The target was the cell division protein BolA from Oceanospirillales.

Target sequence: MSSADIQALLEKEFPGSEITIEEGYHNEIEVVSEAFEGKSAVKRQQMVYKPLTELITGGTVHAVKISALTPAEKN

Starting nanobody, numbered sequentially along the chain: EVQLVESGGGLVQPGGSLTLSCAASGFTSNINRMAWYRQAPGKKRELVAGITSDGSTDYMDSVKGRFTISRDNAKNSVYLQMNSLRAEDTAVYYCAALLLRFGPHLEFELYWGQGTLVTVSS

Predicted complex (target, then binder):
Amino acid sequence: MSSADIQALLEKEFPGSEITIEEGYHNEIEVVSEAFEGKSAVKRQQMVYKPLTELITGGTVHAVKISALTPAEKN
Amino acid sequence: EVQLVESGGGLVQPGGSLTLSCAASGFTSNINRMAWYRQAPGKKRELVAGITSDGSTDYMDSVKGRFTISRDNAKNSVYLQMNSLRAEDTAVYYCAALLLRFGPHLEFELYWGQGTLVTVSS
Repeated sequence: MSSADIQALLEKEFPGSEITIEEGYHNEIEVVSEAFEGKSAVKRQQMVYKPLTELITGGTVHAVKISALTPAEKN
Repeated sequence: EVQLVESGGGLVQPGGSLTLSCAASGFTSNINRMAWYRQAPGKKRELVAGITSDGSTDYMDSVKGRFTISRDNAKNSVYLQMNSLRAEDTAVYYCAALLLRFGPHLEFELYWGQGTLVTVSS
């Protein structure tokens, strides 16, 4: 899974978000968005997973770790 | 240890049918999606069909109406019923499982089986 493809999908779903992708054995992704305000951790994770489903099912990635934060939580 | 074991591949004539099976073992979390991929000689691996734990299915266009994916959640098994087989369906078919883990972060991993060969030939 290309970092650019992941970033493009997340930017479309979360306009104005801050997205950081660190490549490694697990691709580590951080999404900072106001859209997560008032949402539980599970709900935020579902919101991030949904736009990535088709990319993941393309079969090129073996592991990803995603953090979903509000701007206040990031500082 | 996580394991996916495919079976059911073989040689079949055009127009024939075959059922592929894949049994998953060693998984400690729900398997959110199981799928079949295939890779023909000299081609890239392509998604054939997928099924989520809630039963939702998707298919590549060239197999719609001919192939049916199904899943037995109790057995952690997925099946691909292949009907009206054509020479272009010849490939190694791979089973795959997608795990989602919810916790402090979302983690997902894609696991692969060893593959089973399907040959469609006169």

The binding outcomes rest on assessments of predicted structures, so both were computed rather than measured.

## Step 1: Position 109

E109Y put an aromatic ring in place of a CDR3 glutamate that lay against target A63. Predicted binding was reduced, and the nanobody could not be placed with confidence. The lost charge or added bulk may have mattered, but the A63 contact alone did not explain it.

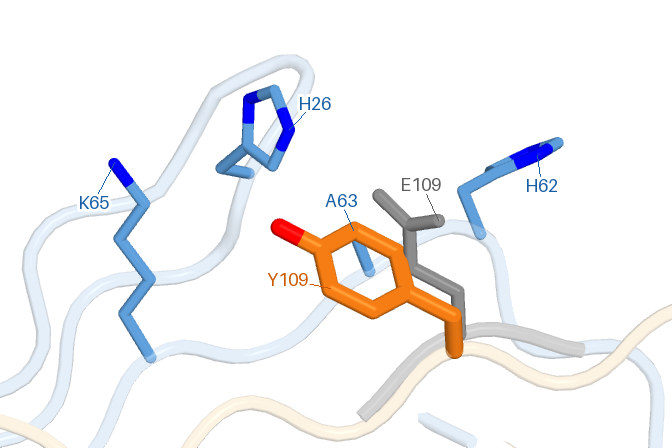
E109Y, with the old side chain gray, the new one orange, and target H26, H62, A63 and K65 blue. The close-ups each come from a single predicted structure, whose polar contacts are dashed; a bond that most other predictions lack is treated as absent in the text.

## Step 2: Positions 100, 108 and 109

In L100I+F108W+E109I, the leucine had touched target Y49, the phenylalanine target I56, V61 and V64, and the glutamate target A63. The combination reduced predicted binding. No reliable pose emerged; tryptophan may have crowded the hydrophobic patch, though no edit was isolated.

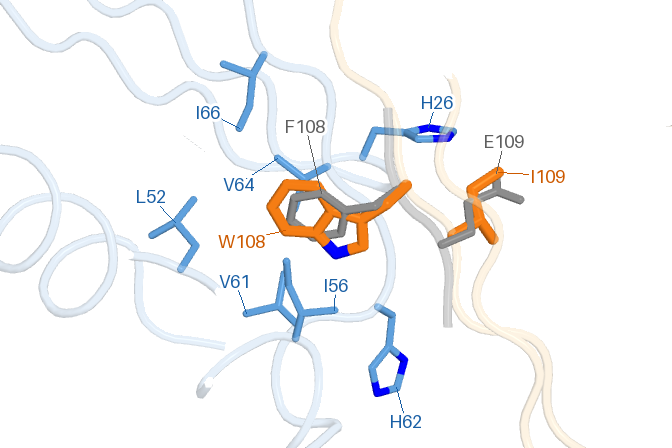
F108W and E109I near target H26, L52, I56, V61 and V64.

## Step 3: Positions 102, 103 and 110

F102N+G103T+L110Q made CDR3 more polar. F102 had rested on target Q45 and Q46, G103 had hydrogen-bonded to Q45, and L110 had touched target G59 while pairing with the backbone of target H62. Predicted binding was greatly reduced. The complex became uncertain, perhaps through loss of nonpolar surface or of glycine's flexibility.

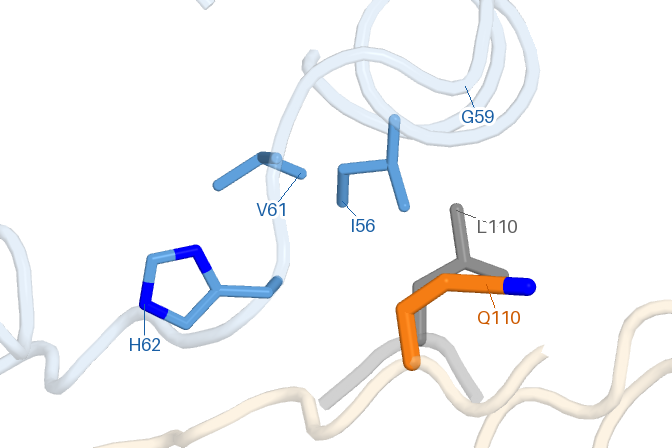
L110Q overlaid on the parent pose, with target I56, G59, V61 and H62.

## Step 4: Positions 100, 102 and 106

L100I+F102Y+L106E altered the residues covering target Q45, Q46 and Y49; L106 also met target I66 through both side chain and backbone. The result was reduced predicted binding, with no dependable pose. A charge in the leucine's largely nonpolar site was a plausible cause.

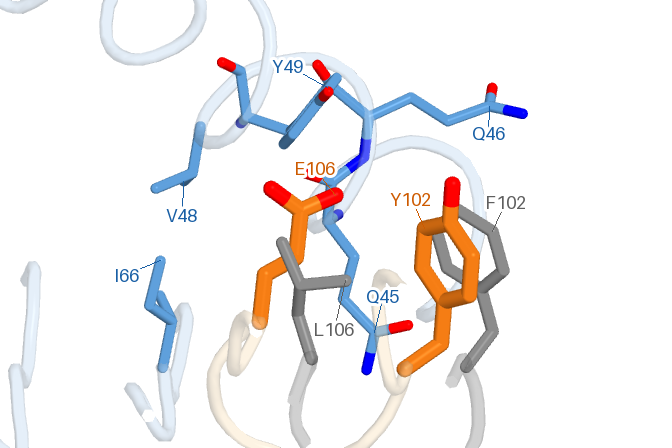
L106E and F102Y overlaid on the parent pose, with target Q45, Q46, Y49 and I66.

## Step 5: Position 33

R33T shortened a CDR1 arginine that leaned on target T57. This alone sharply reduced predicted binding and left the placement unresolved. Arginine's reach or charge probably mattered more than its modest contact suggested.

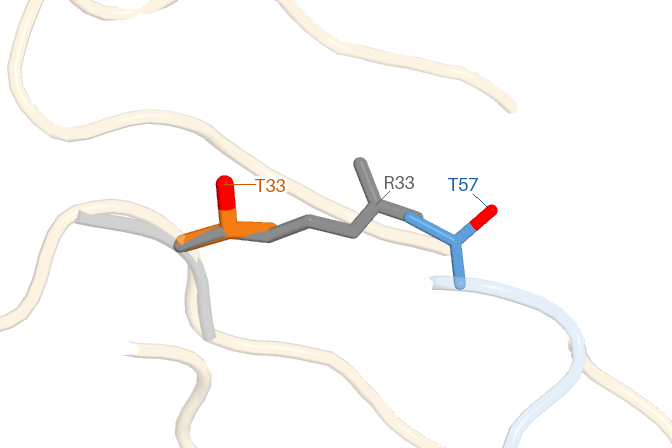
R33T overlaid on the parent pose beside target T57.

## Step 6: Positions 33, 100 and 107

R33Y+L100V+E107Y replaced residues touching target T57, Y49 and K65, respectively. Predicted binding was reduced, and no trustworthy complex was modelled. Losing the arginine could have contributed, as could removing an acid beside target K65.

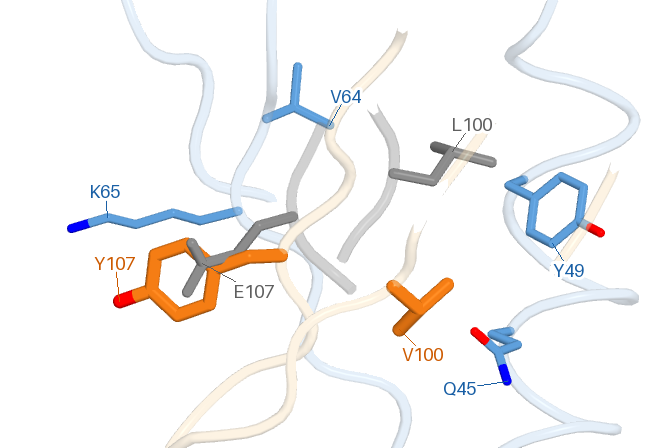
E107Y and L100V with target Q45, Y49, V64 and K65.

## Step 7: Positions 54 and 100

D54G+L100V removed a CDR2 aspartate with no consistent target contact and trimmed the leucine on target Y49. Predicted binding improved, and this became the parent sequence.

V100 still touched Y49, and G54 had no regular partner. Elsewhere, binder H105 and E109 gained hydrogen bonds to target S67 and Y25, respectively, and binder L106 reached target V48. Valine may have let CDR3 settle closer, although either edit could have been responsible.

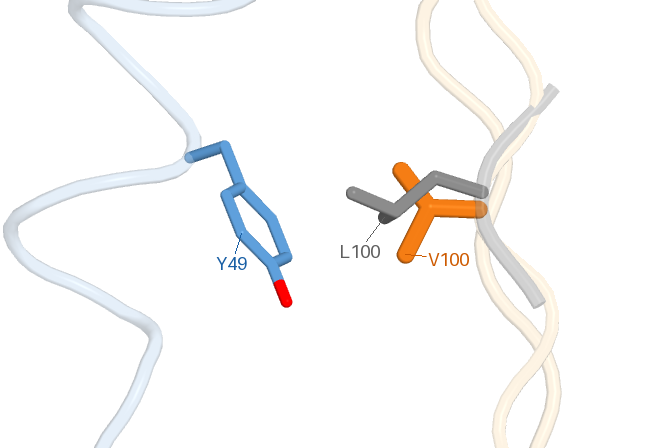
L100V beside target Y49.

## Step 8: Positions 33, 102 and 108

R33W+F102Y+F108A changed the arginine on target T57, the ring on target Q45 and Q46, and the ring now among target Y49, L52, I56, V61 and V64. A large reduction in predicted binding followed. With no credible pose, the cause was unclear, though replacing R33 had accompanied losses before.

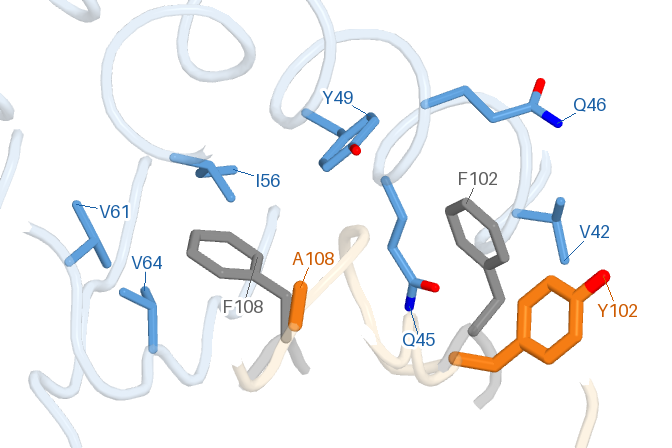
F108A and F102Y overlaid on the parent pose, with target Q45, Q46, Y49, I56 and V64.

## Step 9: Positions 30, 32 and 108

N30S+N32D+F108A changed two CDR1 asparagines lacking stable target contacts and removed the ring from the target's patch around I56. The edits improved predicted binding and all entered the parent sequence.

A108 touched target Y49 and kept the backbone bond to target V64, while S30 and D32 found no steady partners. Binder P104 gained a backbone hydrogen bond to target Q45 and binder W112 met target H62, although some packing on target V48, I56 and G59 was lost. The ring was evidently dispensable here, which cast suspicion on R33W or F102Y in step 8.

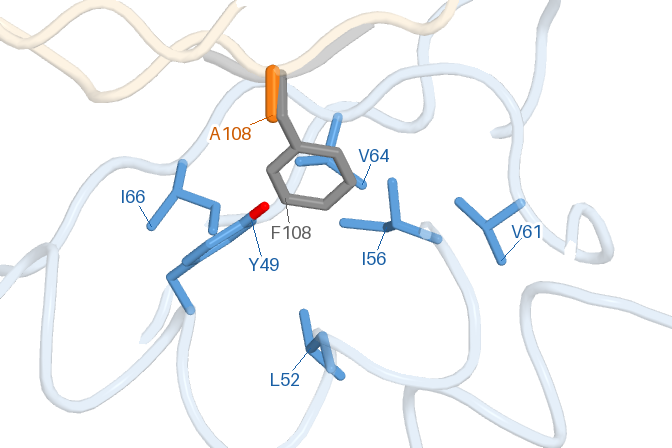
F108A with target Y49, L52, I56, V61, V64 and I66.

## Step 10: Position 106

L106Y enlarged the leucine lodged among target Q45, Y49 and I66. Predicted binding was strongly reduced, and the pose became unreliable. The site probably could not accommodate a broad, rigid ring.

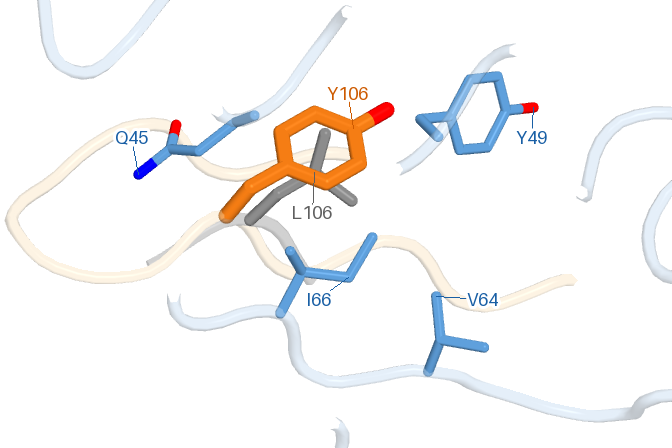
L106Y among target Q45, Y49, V64 and I66.

## Step 11: Positions 30, 54 and 108

S30N+G54D+A108F restored three starting residues. Of those replaced, only A108 had consistently engaged the target, at Y49 and V64. The reversal reduced predicted binding.

F108 regained target L52 and I56, but binder P104 lost its bond to target Q45 and binder W112 left target H62. Filling the patch may have cost contacts on either side, though the other two edits could also have contributed.

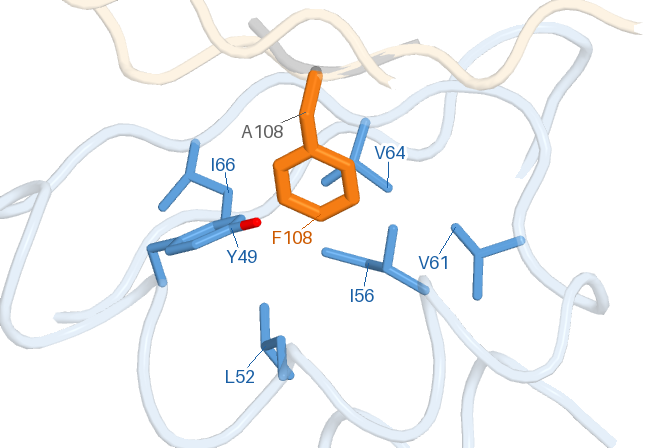
A108F facing target Y49, L52, I56 and V64.

## Step 12: Positions 106 and 108

L106T+A108V put β-branched residues where the binder's backbone paired with target I66 and V64. Predicted binding was much reduced. No convincing arrangement appeared; threonine may have been too short and polar to replace leucine, or branching may have crowded the paired strands.

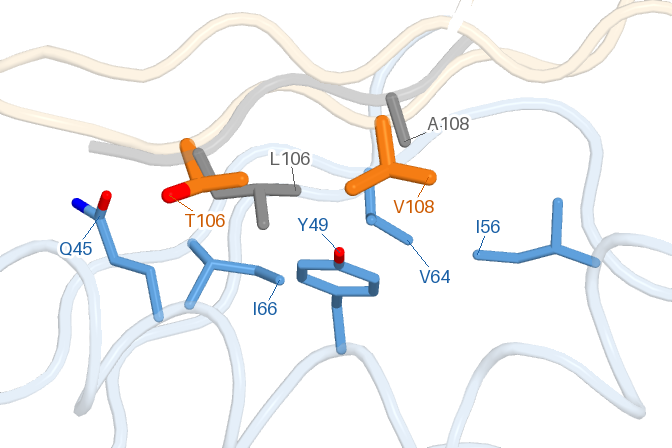
L106T and A108V with target Q45, Y49, I56, V64 and I66.

## Step 13: Position 106

L106M exchanged the leucine against target Q45, Y49 and I66 for a flexible hydrophobic chain. Predicted binding was essentially unchanged, and the parent sequence kept leucine. Methionine preserved those contacts and the backbone bond, although binder V100 lost target Y49. Similar size and character probably made it an adequate substitute.

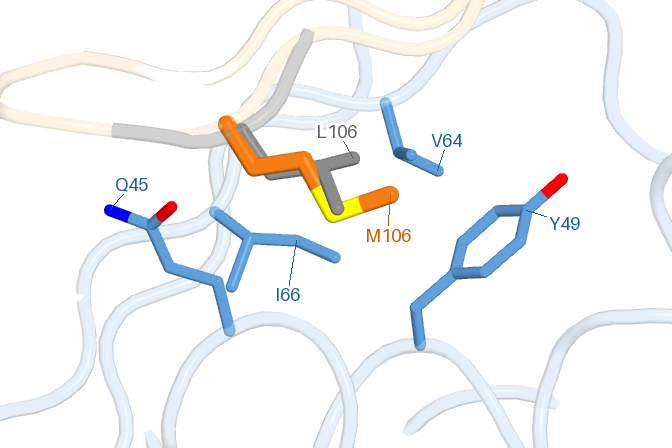
L106M among target Q45, Y49, V64 and I66.

## Step 14: Positions 102, 105 and 106

F102R+H105D+L106P replaced the ring on target V42, Q45 and Q46, the histidine on target K65, and the leucine paired with target I66. Together they greatly reduced predicted binding, leaving the docking uncertain. Proline lacks an amide hydrogen and could have broken the strand pairing, but the new charges were also suspects.

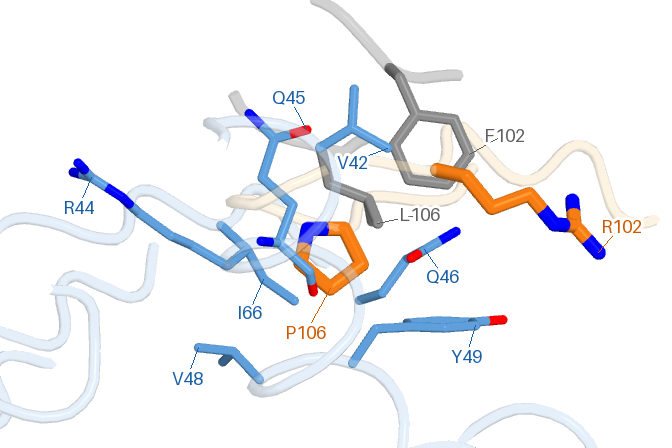
L106P and F102R overlaid on the parent pose, with target V42, Q45, Q46, Y49 and I66.

## Step 15: Position 108

A108W enlarged the alanine that touched target Y49 and paired with target V64. Predicted binding was sharply reduced.

Tryptophan reached target I6, L52, I56, V64 and I66 and hydrogen-bonded to the backbone of target V61. However, the pose shifted, separating binder F102 from target V42 and binder E109 from target Y25. Richer local packing apparently came at the expense of the whole loop's fit.

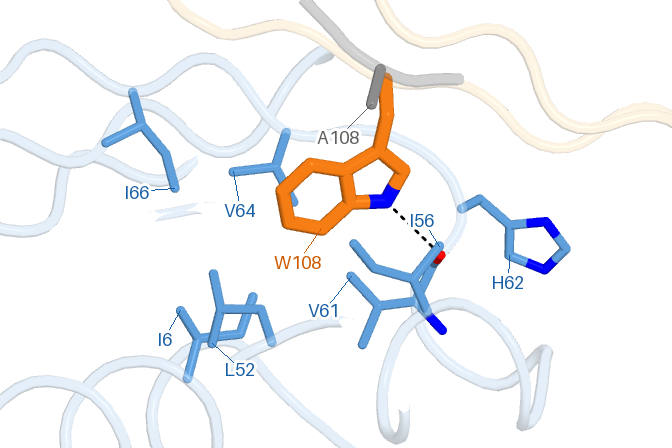
A108W with target I6, L52, I56, V61, V64 and I66.

## Step 16: Position 98

L98Y replaced a leucine that only grazed target Y49, I56 and T57. The reduction in predicted binding was large. Tyrosine lay against I56, but binder E109 lost a hydrogen bond to target H26 and binder W112 lost target H62, suggesting that the bulk disturbed the end of CDR3.

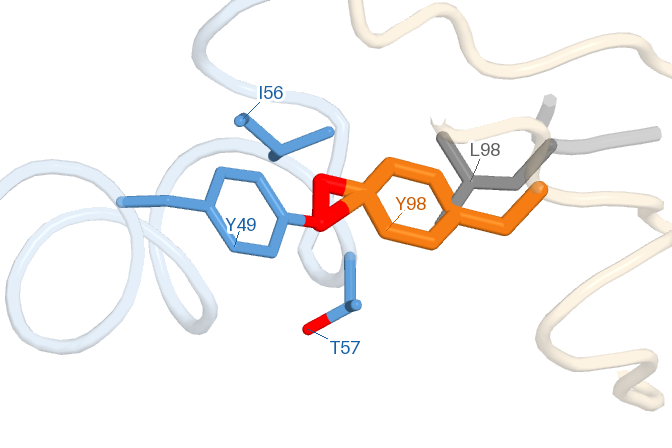
L98Y near target Y49, I56 and T57.

## Step 17: Positions 98, 102 and 106

L98Y+F102L+L106D changed the leucine skimming target I56, the ring on target V42, Q45 and Q46, and the leucine beside target Y49 and I66. Predicted binding was heavily reduced, with no well-defined pose. L98Y had been costly alone, and an aspartate at 106 probably suited its nonpolar surroundings poorly.

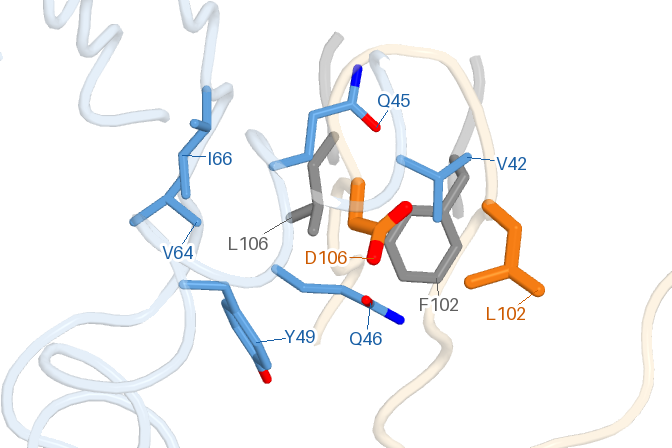
L106D and F102L overlaid on the parent pose, with target V42, Q45, Y49 and I66.

## Step 18: Position 58

D58K reversed the charge of a CDR2 residue with no persistent target contact. Predicted binding improved, and the edit was kept.

K58 formed a salt bridge with target E54, so charge complementarity was the likely reason. Binder D32 also gained packing and a hydrogen bond with target Y49, and binder L98 met target I56. Binder R33 left target T57, and hydrogen bonds to target H26 and from binder W112 to target H62 disappeared.

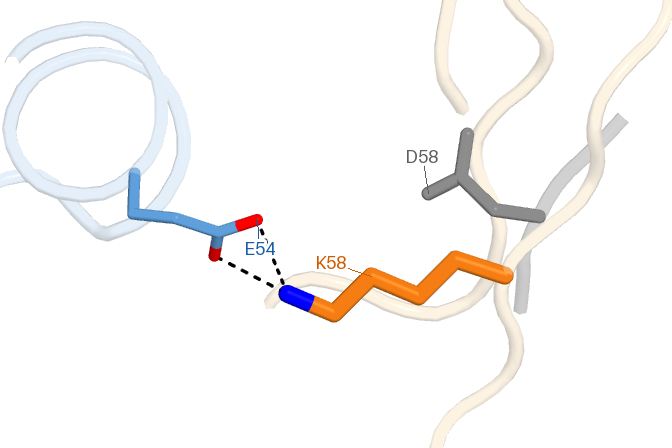
D58K beside target E54.

## The best design and what the target favored

The best design came from step 18 and carried N30S+N32D+D54G+D58K+L100V+F108A. Its predicted binding was greatly improved over the start, with moderate confidence in the modelled interface.

Final sequence: EVQLVESGGGLVQPGGSLTLSCAASGFTSSIDRMAWYRQAPGKKRELVAGITSGGSTKYMDSVKGRFTISRDNAKNSVYLQMNSLRAEDTAVYYCAALLVRFGPHLEAELYWGQGTLVTVSS

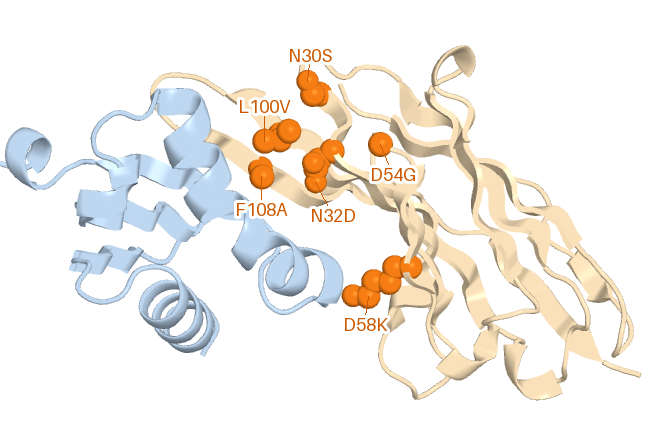
The final complex, with the target pale blue, the binder pale orange, and side chains that differ from the start as orange spheres.

The predictions favored a CDR3 running alongside the target's strand, with the backbones of binder 106, 108 and 110 bonded to target I66, V64 and H62. Position 106 did best with leucine or methionine. At 108, alanine sufficed and far outperformed tryptophan. Around this core, the favored design kept F102 on target V42 and Q46, the G103 and P104 backbones on target Q45, H105 and E107 on target K65, and E109 on target Y25. Outside CDR3, the predictions preferred arginine at 33 and lysine at 58, the latter opposite target E54, with binder D32 and Y37 hydrogen-bonding to target Y49 and T57.

They disfavored tyrosine at binder 98, 106 or 109, tryptophan at 108 and threonine at 33. Acids, threonine and proline at 106 also fared poorly, though only in combination with other edits. Overall, the predictions favored preserving the loop's fit over filling the hydrophobic patch with larger side chains.